The starting design is a minibinder of 67 residues, a small helical protein that docks against an Lrp/AsnC family transcriptional regulator from Anaeromyxobacter. Its first and third helices, with the loop after helix 1, lie across target helix and strand surface plus a short neighboring loop. The structures and the rankings below all come from a prediction model; nothing was measured, so real binding remains unknown.

Target sequence: MARTPWNLDEIDLKILKFLQVNNRISNQELAGKIGLSPPACLARCRRLREQGVIKGDVSLVDPAALGYSVFVLMRIALERPREDLLAAFEKKVRDLPEVLQCWTVTGDVDFVLLVCAASIEDYQRFARTVVAAEHNIKSYASDVILSTTKSSFALPIP
Starting design: DHKFLQLMKDFMRAFNAVDGVPGGRTPKNLAEFEAAAQKVEDYAAKNPQHIPMADKYVKPLKKDIAS

This is the structural model for those sequences.
């Protein structure tokens, strides 16, 4: 891995492989699986977090348990997609809790937002609030996610 | 069900033309939206496993556009 700024070795990759699947594995069990002493394993994991290779630790929550049953890809085209206006829109979006993801994309639109809502009516109210608050929006389109075949944040590690 | 998926795609395309585009609430676009919604509902009536999705998305958006 000489091309990465972190220069990860084989042991680091094994740690990441296990932690991506089960981050609640004990340090003792992880150490045993990768062939390190528990103190050596702990030091490696701390280093991976301090270096930013492991960006964080979170729990995945079932959206239905919180009443979120609607997910929409909201595609937004700006009237004037200048650098300063793009940055201003990005800043506003960071503060919208309904927006789970926001991507600046190539193609015919400028942004794609992954939006969650309790109902399609709630989504529509959200979308119109965003449009009313942002004068630079030319148009938007909503693609309702009808089903999710796969949802994974785990990266392939050989 | 490929047919139901296509009807839902057509419905959402018609909805986006009405609601997502400035000036999109033309008589033509509204008629196409209502026709596309009716096709989904008619198909769901004959294929009851699809009623929950029609109730979840088509019925509320019809009410929204009508208001």
């Amino acid at each position: 891995m000489a091309r990465t700024p972190w220069n990860l070795d084989e042991i680091d990759l094994k740690i990441l492989k296990f932690l991506q699947v089960n981050n609640r594995i004990s340090n003792q069990e992880l150490a045993g699986k990768i062939g390190l002493s528990p103190p050596a394993c702990l030091a490696r994991c701390r280093r991976l977090r301090e270096q930013g290779v492991i960006k964080g630790d979170v729990s995945l929550v079932d959206p239905a348990a919180l009443g979120y049953s609607v997910f929409v890809l909201m595609r937004i085209a700006l009237e004037r997609p200048r650098e300063d206006l793009l940055a201003a829109f990005e800043k506003k979006v960071r503060d919208l809790p309904e927006v789970l993801q926001c991507w600046t994309v190539t193609g015919d639109v400028d942004f794609v937002l992954l939006v969650c809502a309790a109902s399609i009516e709630d989504y529509q109210r959200f979308a119109r609030t965003v449009v009313a608050a942002e004068h630079n929006i030319k148009s938007y389109a909503s693609d309702v996610i009808l089903s999710t075949t796969k949802s994974s944040f785990a990266l392939p590690i050989p | 069900d490929h047919k139901f998926l296509q009807l839902m795609k057509d419905f959402m395309r018609a909805f986006n033309a009405v609601d997502g585009v400035p000036g999109g609430r033309t008589p033509k676009n509204l008629a196409e939206f209502e026709a596309a919604a009716q096709k989904v509902e008619d198909y769901a009536a004959k294929n009851p496993q699809h009623i929950p999705m029609a109730d979840k998305y088509v019925k509320p958006l019809k009410k929204d556009i009508a208001s």

On helix 1, the binder's Met8 and Met12 rest on target Leu146, Ser142 and Val144, Phe15 covers target Gln124, and Asn16 hydrogen-bonds through its side chain to the backbone of target Ser142. In the loop, Asp19 pairs with target Arg128 and hydrogen-bonds to Gln124 and Tyr140, Gly20 meets Tyr140 backbone to backbone, and Pro22 lies on Lys138 and Ser139. On helix 3, Met53, Tyr57, Pro60 and Leu61 cover a mostly greasy patch around target Val70, Ile120, Val144 and Leu146, flanked by Lys56 at Ser69 and Asp64 at Arg128. Each mutant below was built on the current lead, the best design up to that point.

The first mutant carried N16L and L61F. It is predicted to bind far worse than the starting design, which stayed the current lead. Asn16 had touched target Ala141 and Ser142 as well as making its hydrogen bond; Leu61 had covered Ile120 and Gln124. The model found no settled placement for the mutant, so its contacts can't be compared. Leucine cannot make asparagine's hydrogen bond, which may be part of the problem.

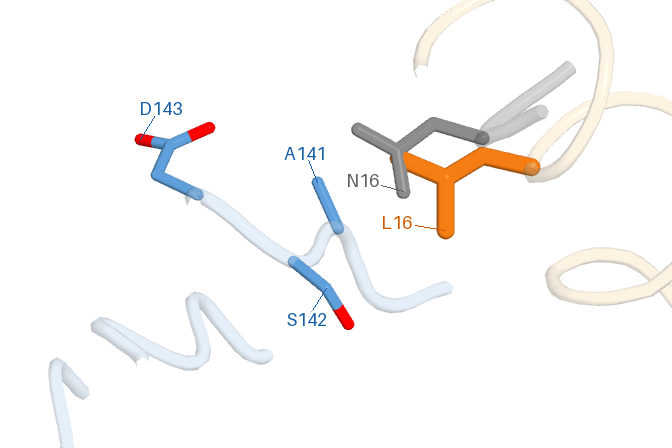
N16L on the binder, old side chain gray and new one orange, beside target residues Ala141, Ser142 and Asp143 in blue. Here and below, any dashes link polar atoms that lie close in one sampled model; the text goes by what most predictions agree on, which may be fewer bonds.

Next came D19N and V21T, both in the loop after helix 1. This mutant ranks far higher and became the current lead. Asp19 had bonded to target Gln124 and Tyr140 and paired with Arg128; Asn19 kept only the Tyr140 hydrogen bond. Thr21 grazes Ser139 and Tyr140, where Val21 had grazed Ser139 alone. Met12 also let go of Ser142. With contacts lost on balance, the gain isn't explained by counting them; perhaps a neutral amide simply suits this polar spot better than a charge.

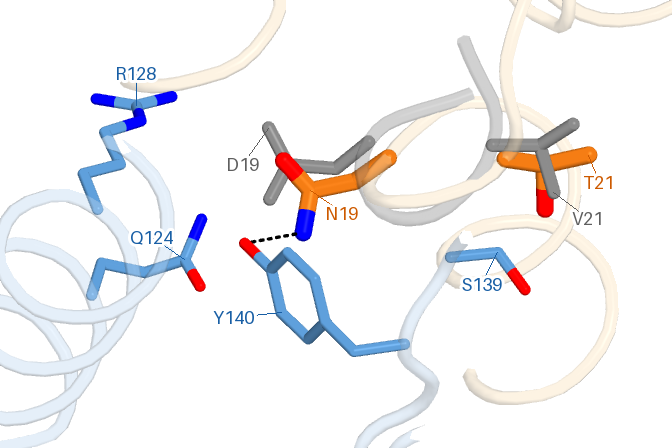
D19N and V21T in the binder's loop, with target residues Gln124, Arg128, Ser139 and Tyr140.

H2M, L5E and V18I followed, all on helix 1. The trio is predicted to bind better, and it was carried forward. None of these positions does much at the interface: residues 2 and 18 had no steady target contact before or after, and Leu5 had only brushed target Leu146, a touch that Glu5 gave up. Tyr57 lost its contact with Leu146 too. The contacts don't account for the improvement, and the three replacements can't be separated.

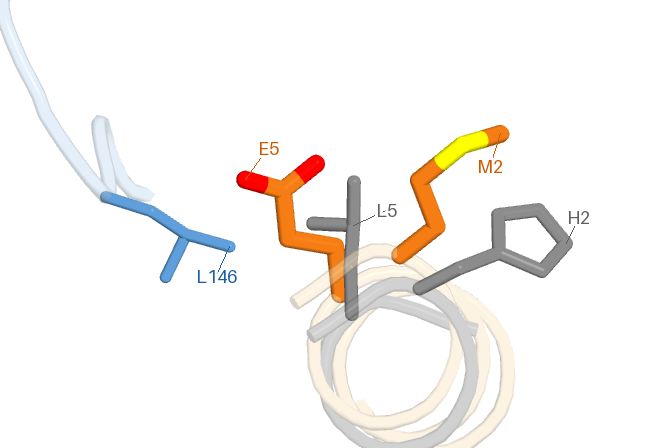
H2M and L5E on the binder's first helix, near target residue Leu146.

The following mutant combined F15L with I18V, the latter restoring the starting residue. The calculation strongly disfavored it, and the lead stood. Phe15 had lain on target Gln124, which Leu15 only grazes. Nearby, Asn19 lost its hydrogen bonds to Gln124 and Tyr140, and Pro22 lost Ser139, while Met12 regained Ser142. Position 18 touched nothing either way. Leucine is smaller than phenylalanine and lacks its flat ring, so it may cover this spot less well.

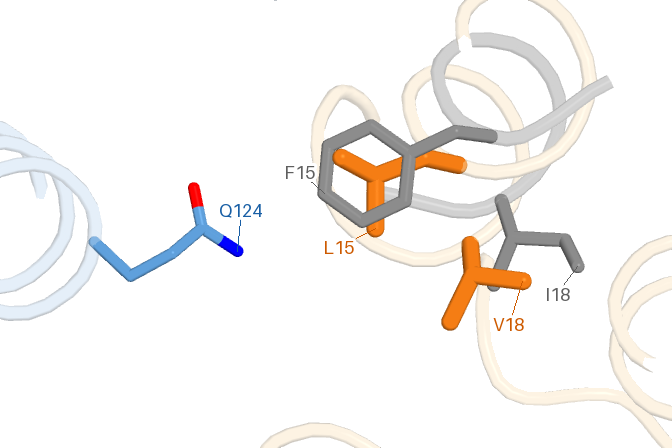
F15L and I18V on the binder's first helix, with target residue Gln124.

K56Y and P60H were tried together on helix 3. The pair ranks far lower than the current lead, which was kept. Lys56 had hydrogen-bonded through its side chain to the backbone of target Ser69, and Pro60 had sat against Ile120 and Glu121. No reliable docked arrangement emerged for the mutant. Losing lysine's positive, flexible chain may have hurt, but the pair can't be untangled.

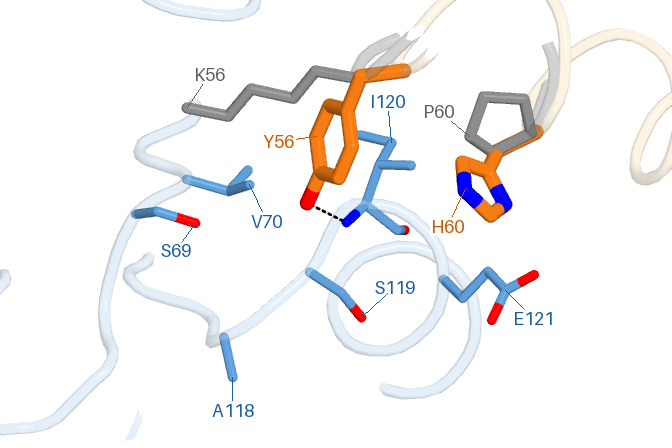
K56Y and P60H on the binder's third helix, facing target residues Ser69, Val70, Ala118, Ser119, Ile120 and Glu121.

F15L returned, this time with N16S and Y57F. Again the mutant is predicted to bind far worse, and the lead didn't change. Leu15 once more merely grazed target Gln124, with the same losses at Asn19 and Pro22 and the same Met12 gain. Ser16 kept the hydrogen bond to the backbone of Ser142 but covered only Ala141, as expected of a smaller side chain. Phe57 held the same three target residues as Tyr57: Val70, Ile120 and Val144. The disruption recurring with F15L points toward that replacement without proving it.

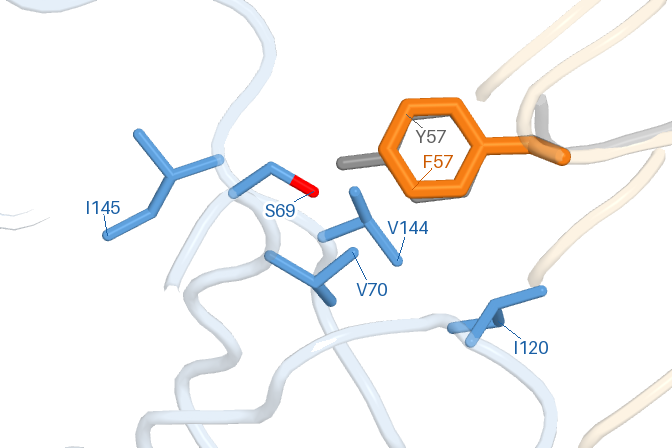
Y57F on the binder's third helix, among target residues Ser69, Val70, Ile120, Val144 and Ile145.

Another mutant paired N16L with P22D. It is heavily disfavored by the calculation, leaving the lead in place. Here Asn16's polar bond to target Ser142 and Pro22's cover over Lys138 and Ser139 were both at stake, and the model could not place the result with confidence. A greasy side chain at 16 cannot replace the hydrogen bond, though P22D may share the blame.

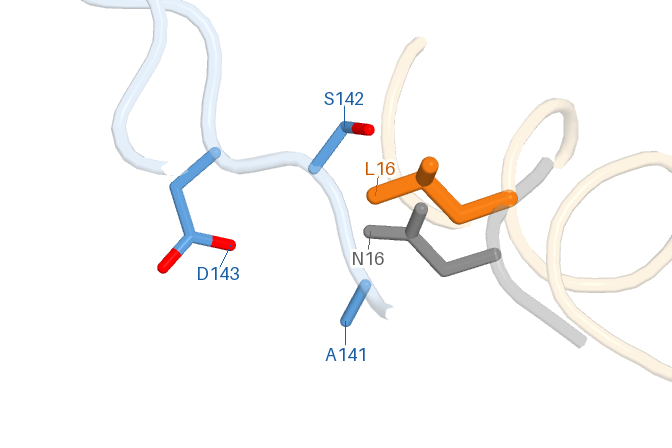
N16L on the binder's first helix, with target residues Ala141, Ser142 and Asp143.

Three helix 3 positions changed at once in K56L, Y57N and D64Y. The mutant ranks far lower, so it was dropped. Lys56 had held the backbone of target Ser69, Tyr57 had covered Val70, Ile120 and Val144, and Asp64 had paired with Arg128 and hydrogen-bonded to Gln124. The prediction gave no dependable pose. The set removed two charges and an aromatic ring, a plausible cause taken together, but not one that can be assigned to any single position.

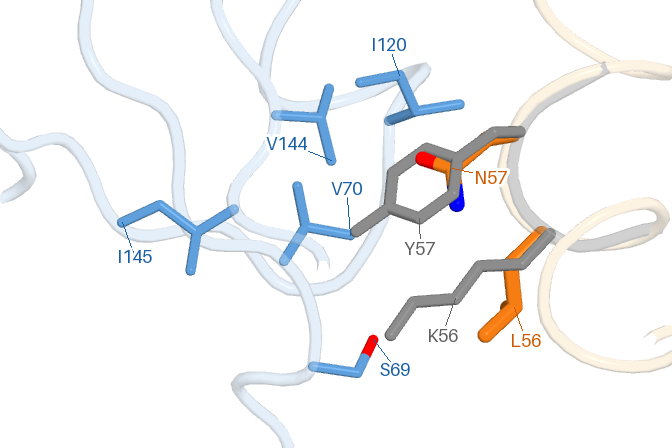
K56L and Y57N on the binder's third helix, near target residues Ser69, Val70, Ile120, Val144 and Ile145.

Q6A, M12F and G20S made up the next mutant. It is predicted to bind far worse, and the current lead remained. Yet the contacts look sound: Phe12 still rests on target Val144, and Ser20 keeps the backbone pairing with Tyr140 while adding a side-chain hydrogen bond to that residue's backbone. Position 6 has no steady target contact. Nothing in this list explains the drop, a reminder that added contacts needn't mean better predicted binding.

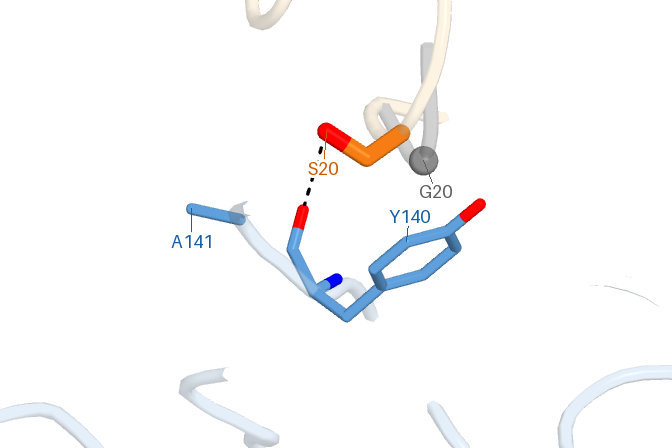
G20S in the binder's loop, beside target residues Tyr140 and Ala141.

M12T and P60Y were then combined. The mutant ranks lower, though not drastically so, and was set aside. Met12 had rested on target Val144; Thr12 only skims Ser142 and Asp143. Tyr60 held on to Ile120 and Glu121 and reached Gln124 as well, but Phe15 lost its own contact with Gln124. Asn16 gained a hydrogen bond to Asp143. Threonine's shorter, more polar side chain probably serves poorly beside a valine.

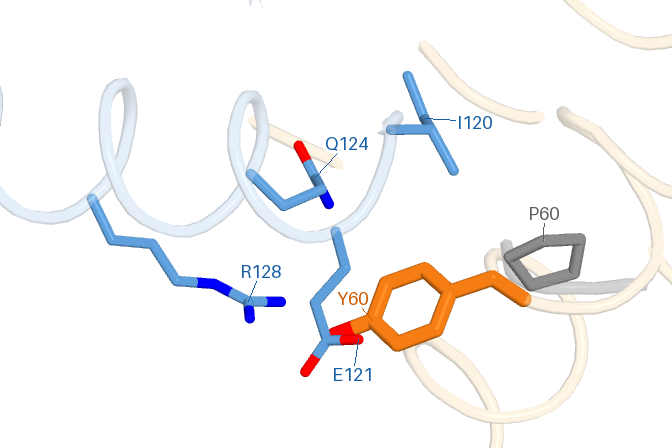
P60Y on the binder's third helix, with target residues Ile120, Glu121, Gln124 and Arg128.

N19Q, Y57R and L61Q went in together. The calculation strongly disfavored them, and the lead was retained. Asn19 had hydrogen-bonded to target Gln124 and Tyr140, while Tyr57 and Leu61 had covered the greasy patch that includes Val70, Ile120 and Val144. The mutant had no trustworthy pose. Putting a charge and a polar amide against that patch likely costs more than it returns.

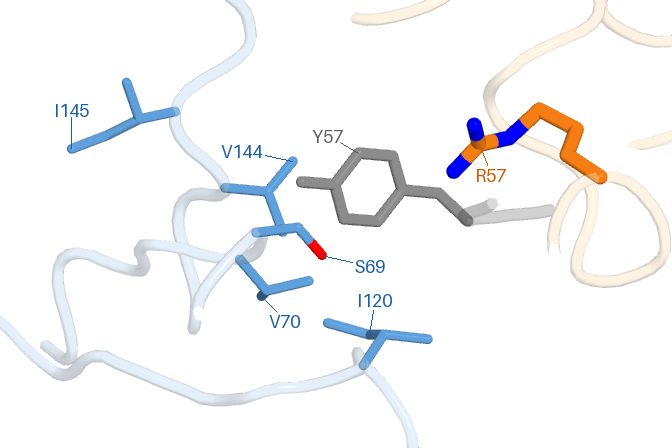
Y57R, laid onto the earlier design's pose, with target residues Ser69, Val70, Ile120, Val144 and Ile145.

G20V was tested alongside D64N. Predicted binding is far worse, and the lead carried on. Val20 lost the backbone pairing with target Tyr140 and only skimmed Lys138, Ser139 and Tyr140. Asn64 kept a hydrogen bond to Gln124 and lay against it, but gave up the salt bridge with Arg128, since asparagine has no charge. Asn19 lost both its hydrogen bonds, and Pro22 lost Ser139.

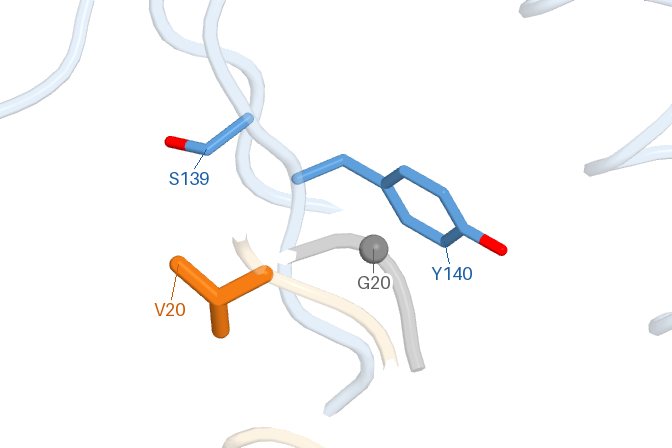
G20V in the binder's loop, near target residues Ser139 and Tyr140.

M53D and P60G were both on helix 3. This mutant is predicted to bind worse, by a moderate margin, and the lead was unchanged. Met53 had rested on target Leu146; Asp53 has no steady partner. Gly60 only brushes Ile120 and Glu121, which Pro60 had covered. Met12 gained Ser142 and Asp64 gained a packing contact with Gln124. A charged aspartate is a poor match for a leucine, which may explain part of the decline.

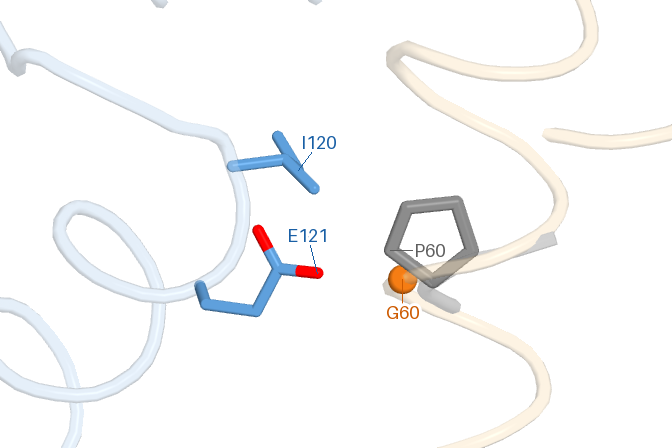
P60G on the binder's third helix, with target residues Ile120 and Glu121.

M8R, Y57F and P60N came next. The trio ranks far below the current lead, which stayed. Met8 had lain on target Leu146, Tyr57 on Val70, Ile120 and Val144, and Pro60 on Ile120 and Glu121. The model reached no firm placement. Arginine's charge is ill suited to Leu146, a likely contributor, though the other two replacements can't be excluded.

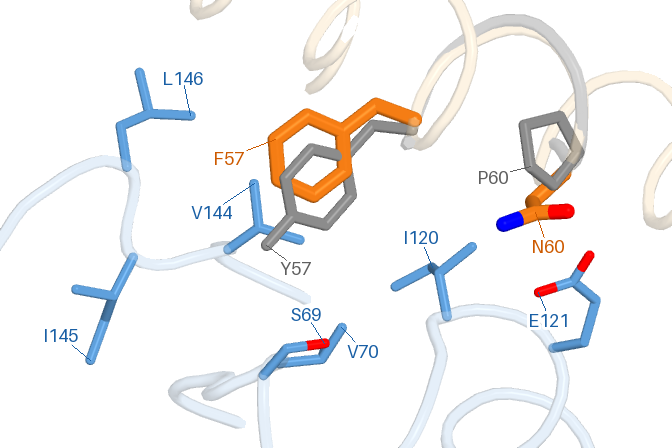
Y57F and P60N, laid onto the earlier design's pose, with target residues Ser69, Val70, Ile120, Glu121, Val144, Ile145 and Leu146.

P22A was joined with L61F. Binding is predicted to be far worse, and the lead held. Ala22 lost steady contact with target Lys138 and Ser139, in keeping with its small size. Phe61 kept Ile120 and Gln124 and added Val144, but its surroundings shifted: Phe15 and Asn19 lost Gln124, and Tyr57 exchanged Val70 for Leu146. Asp64 also came to lie on Gln124.

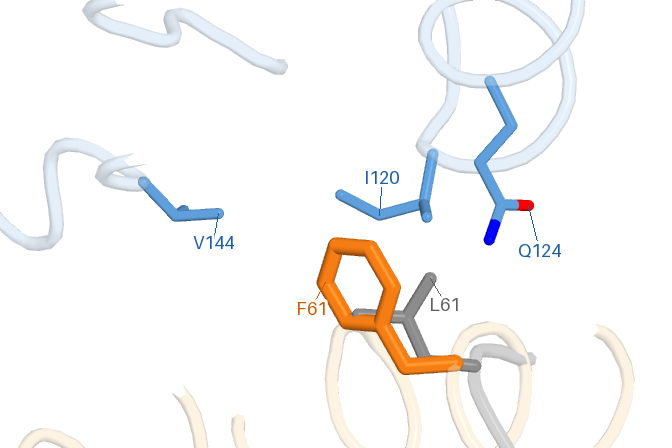
L61F on the binder's third helix, with target residues Ile120, Gln124 and Val144.

M8L and L61V were the last pair. The mutant ranks far lower and was not adopted. Leu8 still covered target Leu146, while Val61 kept Ile120 but lost Gln124, perhaps because valine is shorter than leucine. Asn19 lost its hydrogen bond to Gln124, and Asp64 gained a packing contact there.

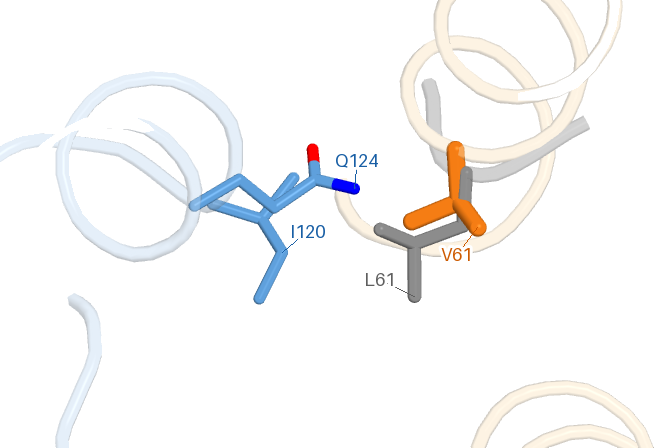
L61V on the binder's third helix, with target residues Ile120 and Gln124.

The best design overall is therefore the lead that carries H2M, L5E, V18I, D19N and V21T. It ranks far above the starting design, and its predicted interface is confident.

Final design: DMKFEQLMKDFMRAFNAINGTPGGRTPKNLAEFEAAAQKVEDYAAKNPQHIPMADKYVKPLKKDIAS

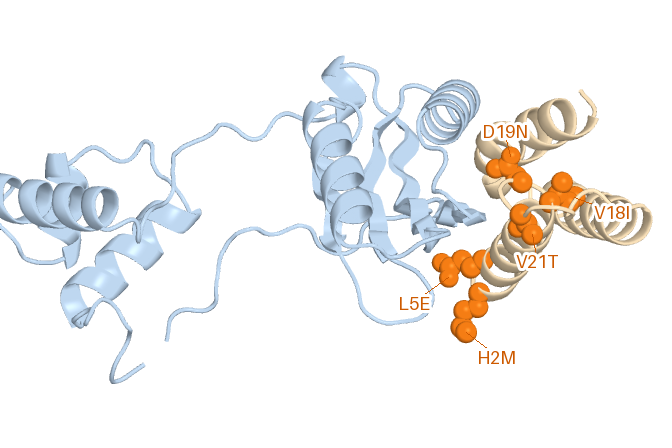
The whole final complex, target pale blue and binder pale orange, with the side chains that differ from the start as orange spheres.

What does this target want from a binder? Every mutant changed at least two positions, so these lessons are what the predictions favor, not proof about single residues.

Target Leu146 and Val144 call for greasy side chains, supplied by Met8, Met12 and Met53; mutants placing a charge at 8 or 53, or threonine at 12, all fared worse. Even the greasy swaps M8L and M12F sat in losing mutants, so methionine is the safer choice. Around Val70, Ile120 and Val144, the predictions favor Tyr57 and Leu61. Polar or charged substitutes there did badly, and so did mutants with phenylalanine at either position or valine at 61. Pro60 is best left alone too: its four substitutes all lost, even the tyrosine that gained a contact.

At Gln124, a broad aromatic ring at 15 looks valuable, since both mutants with leucine there lost nearby contacts. The polar edge wants matching chemistry: Asn16 for the backbone of Ser142, Lys56 for the backbone of Ser69, and a negative charge at 64 for Arg128. In the loop, a neutral asparagine at 19 came with a large predicted gain alongside Thr21, while the longer glutamine appeared only in a losing trio. Gly20 and Pro22 are worth keeping, as no substitute at either has helped.

Avoid charges against the greasy patch, greasy side chains in place of the hydrogen-bonding ones, and the assumption that more contacts mean a better binder. Positions with little target contact can still matter, as the gain with H2M, L5E and V18I suggests, even if the reason remains open.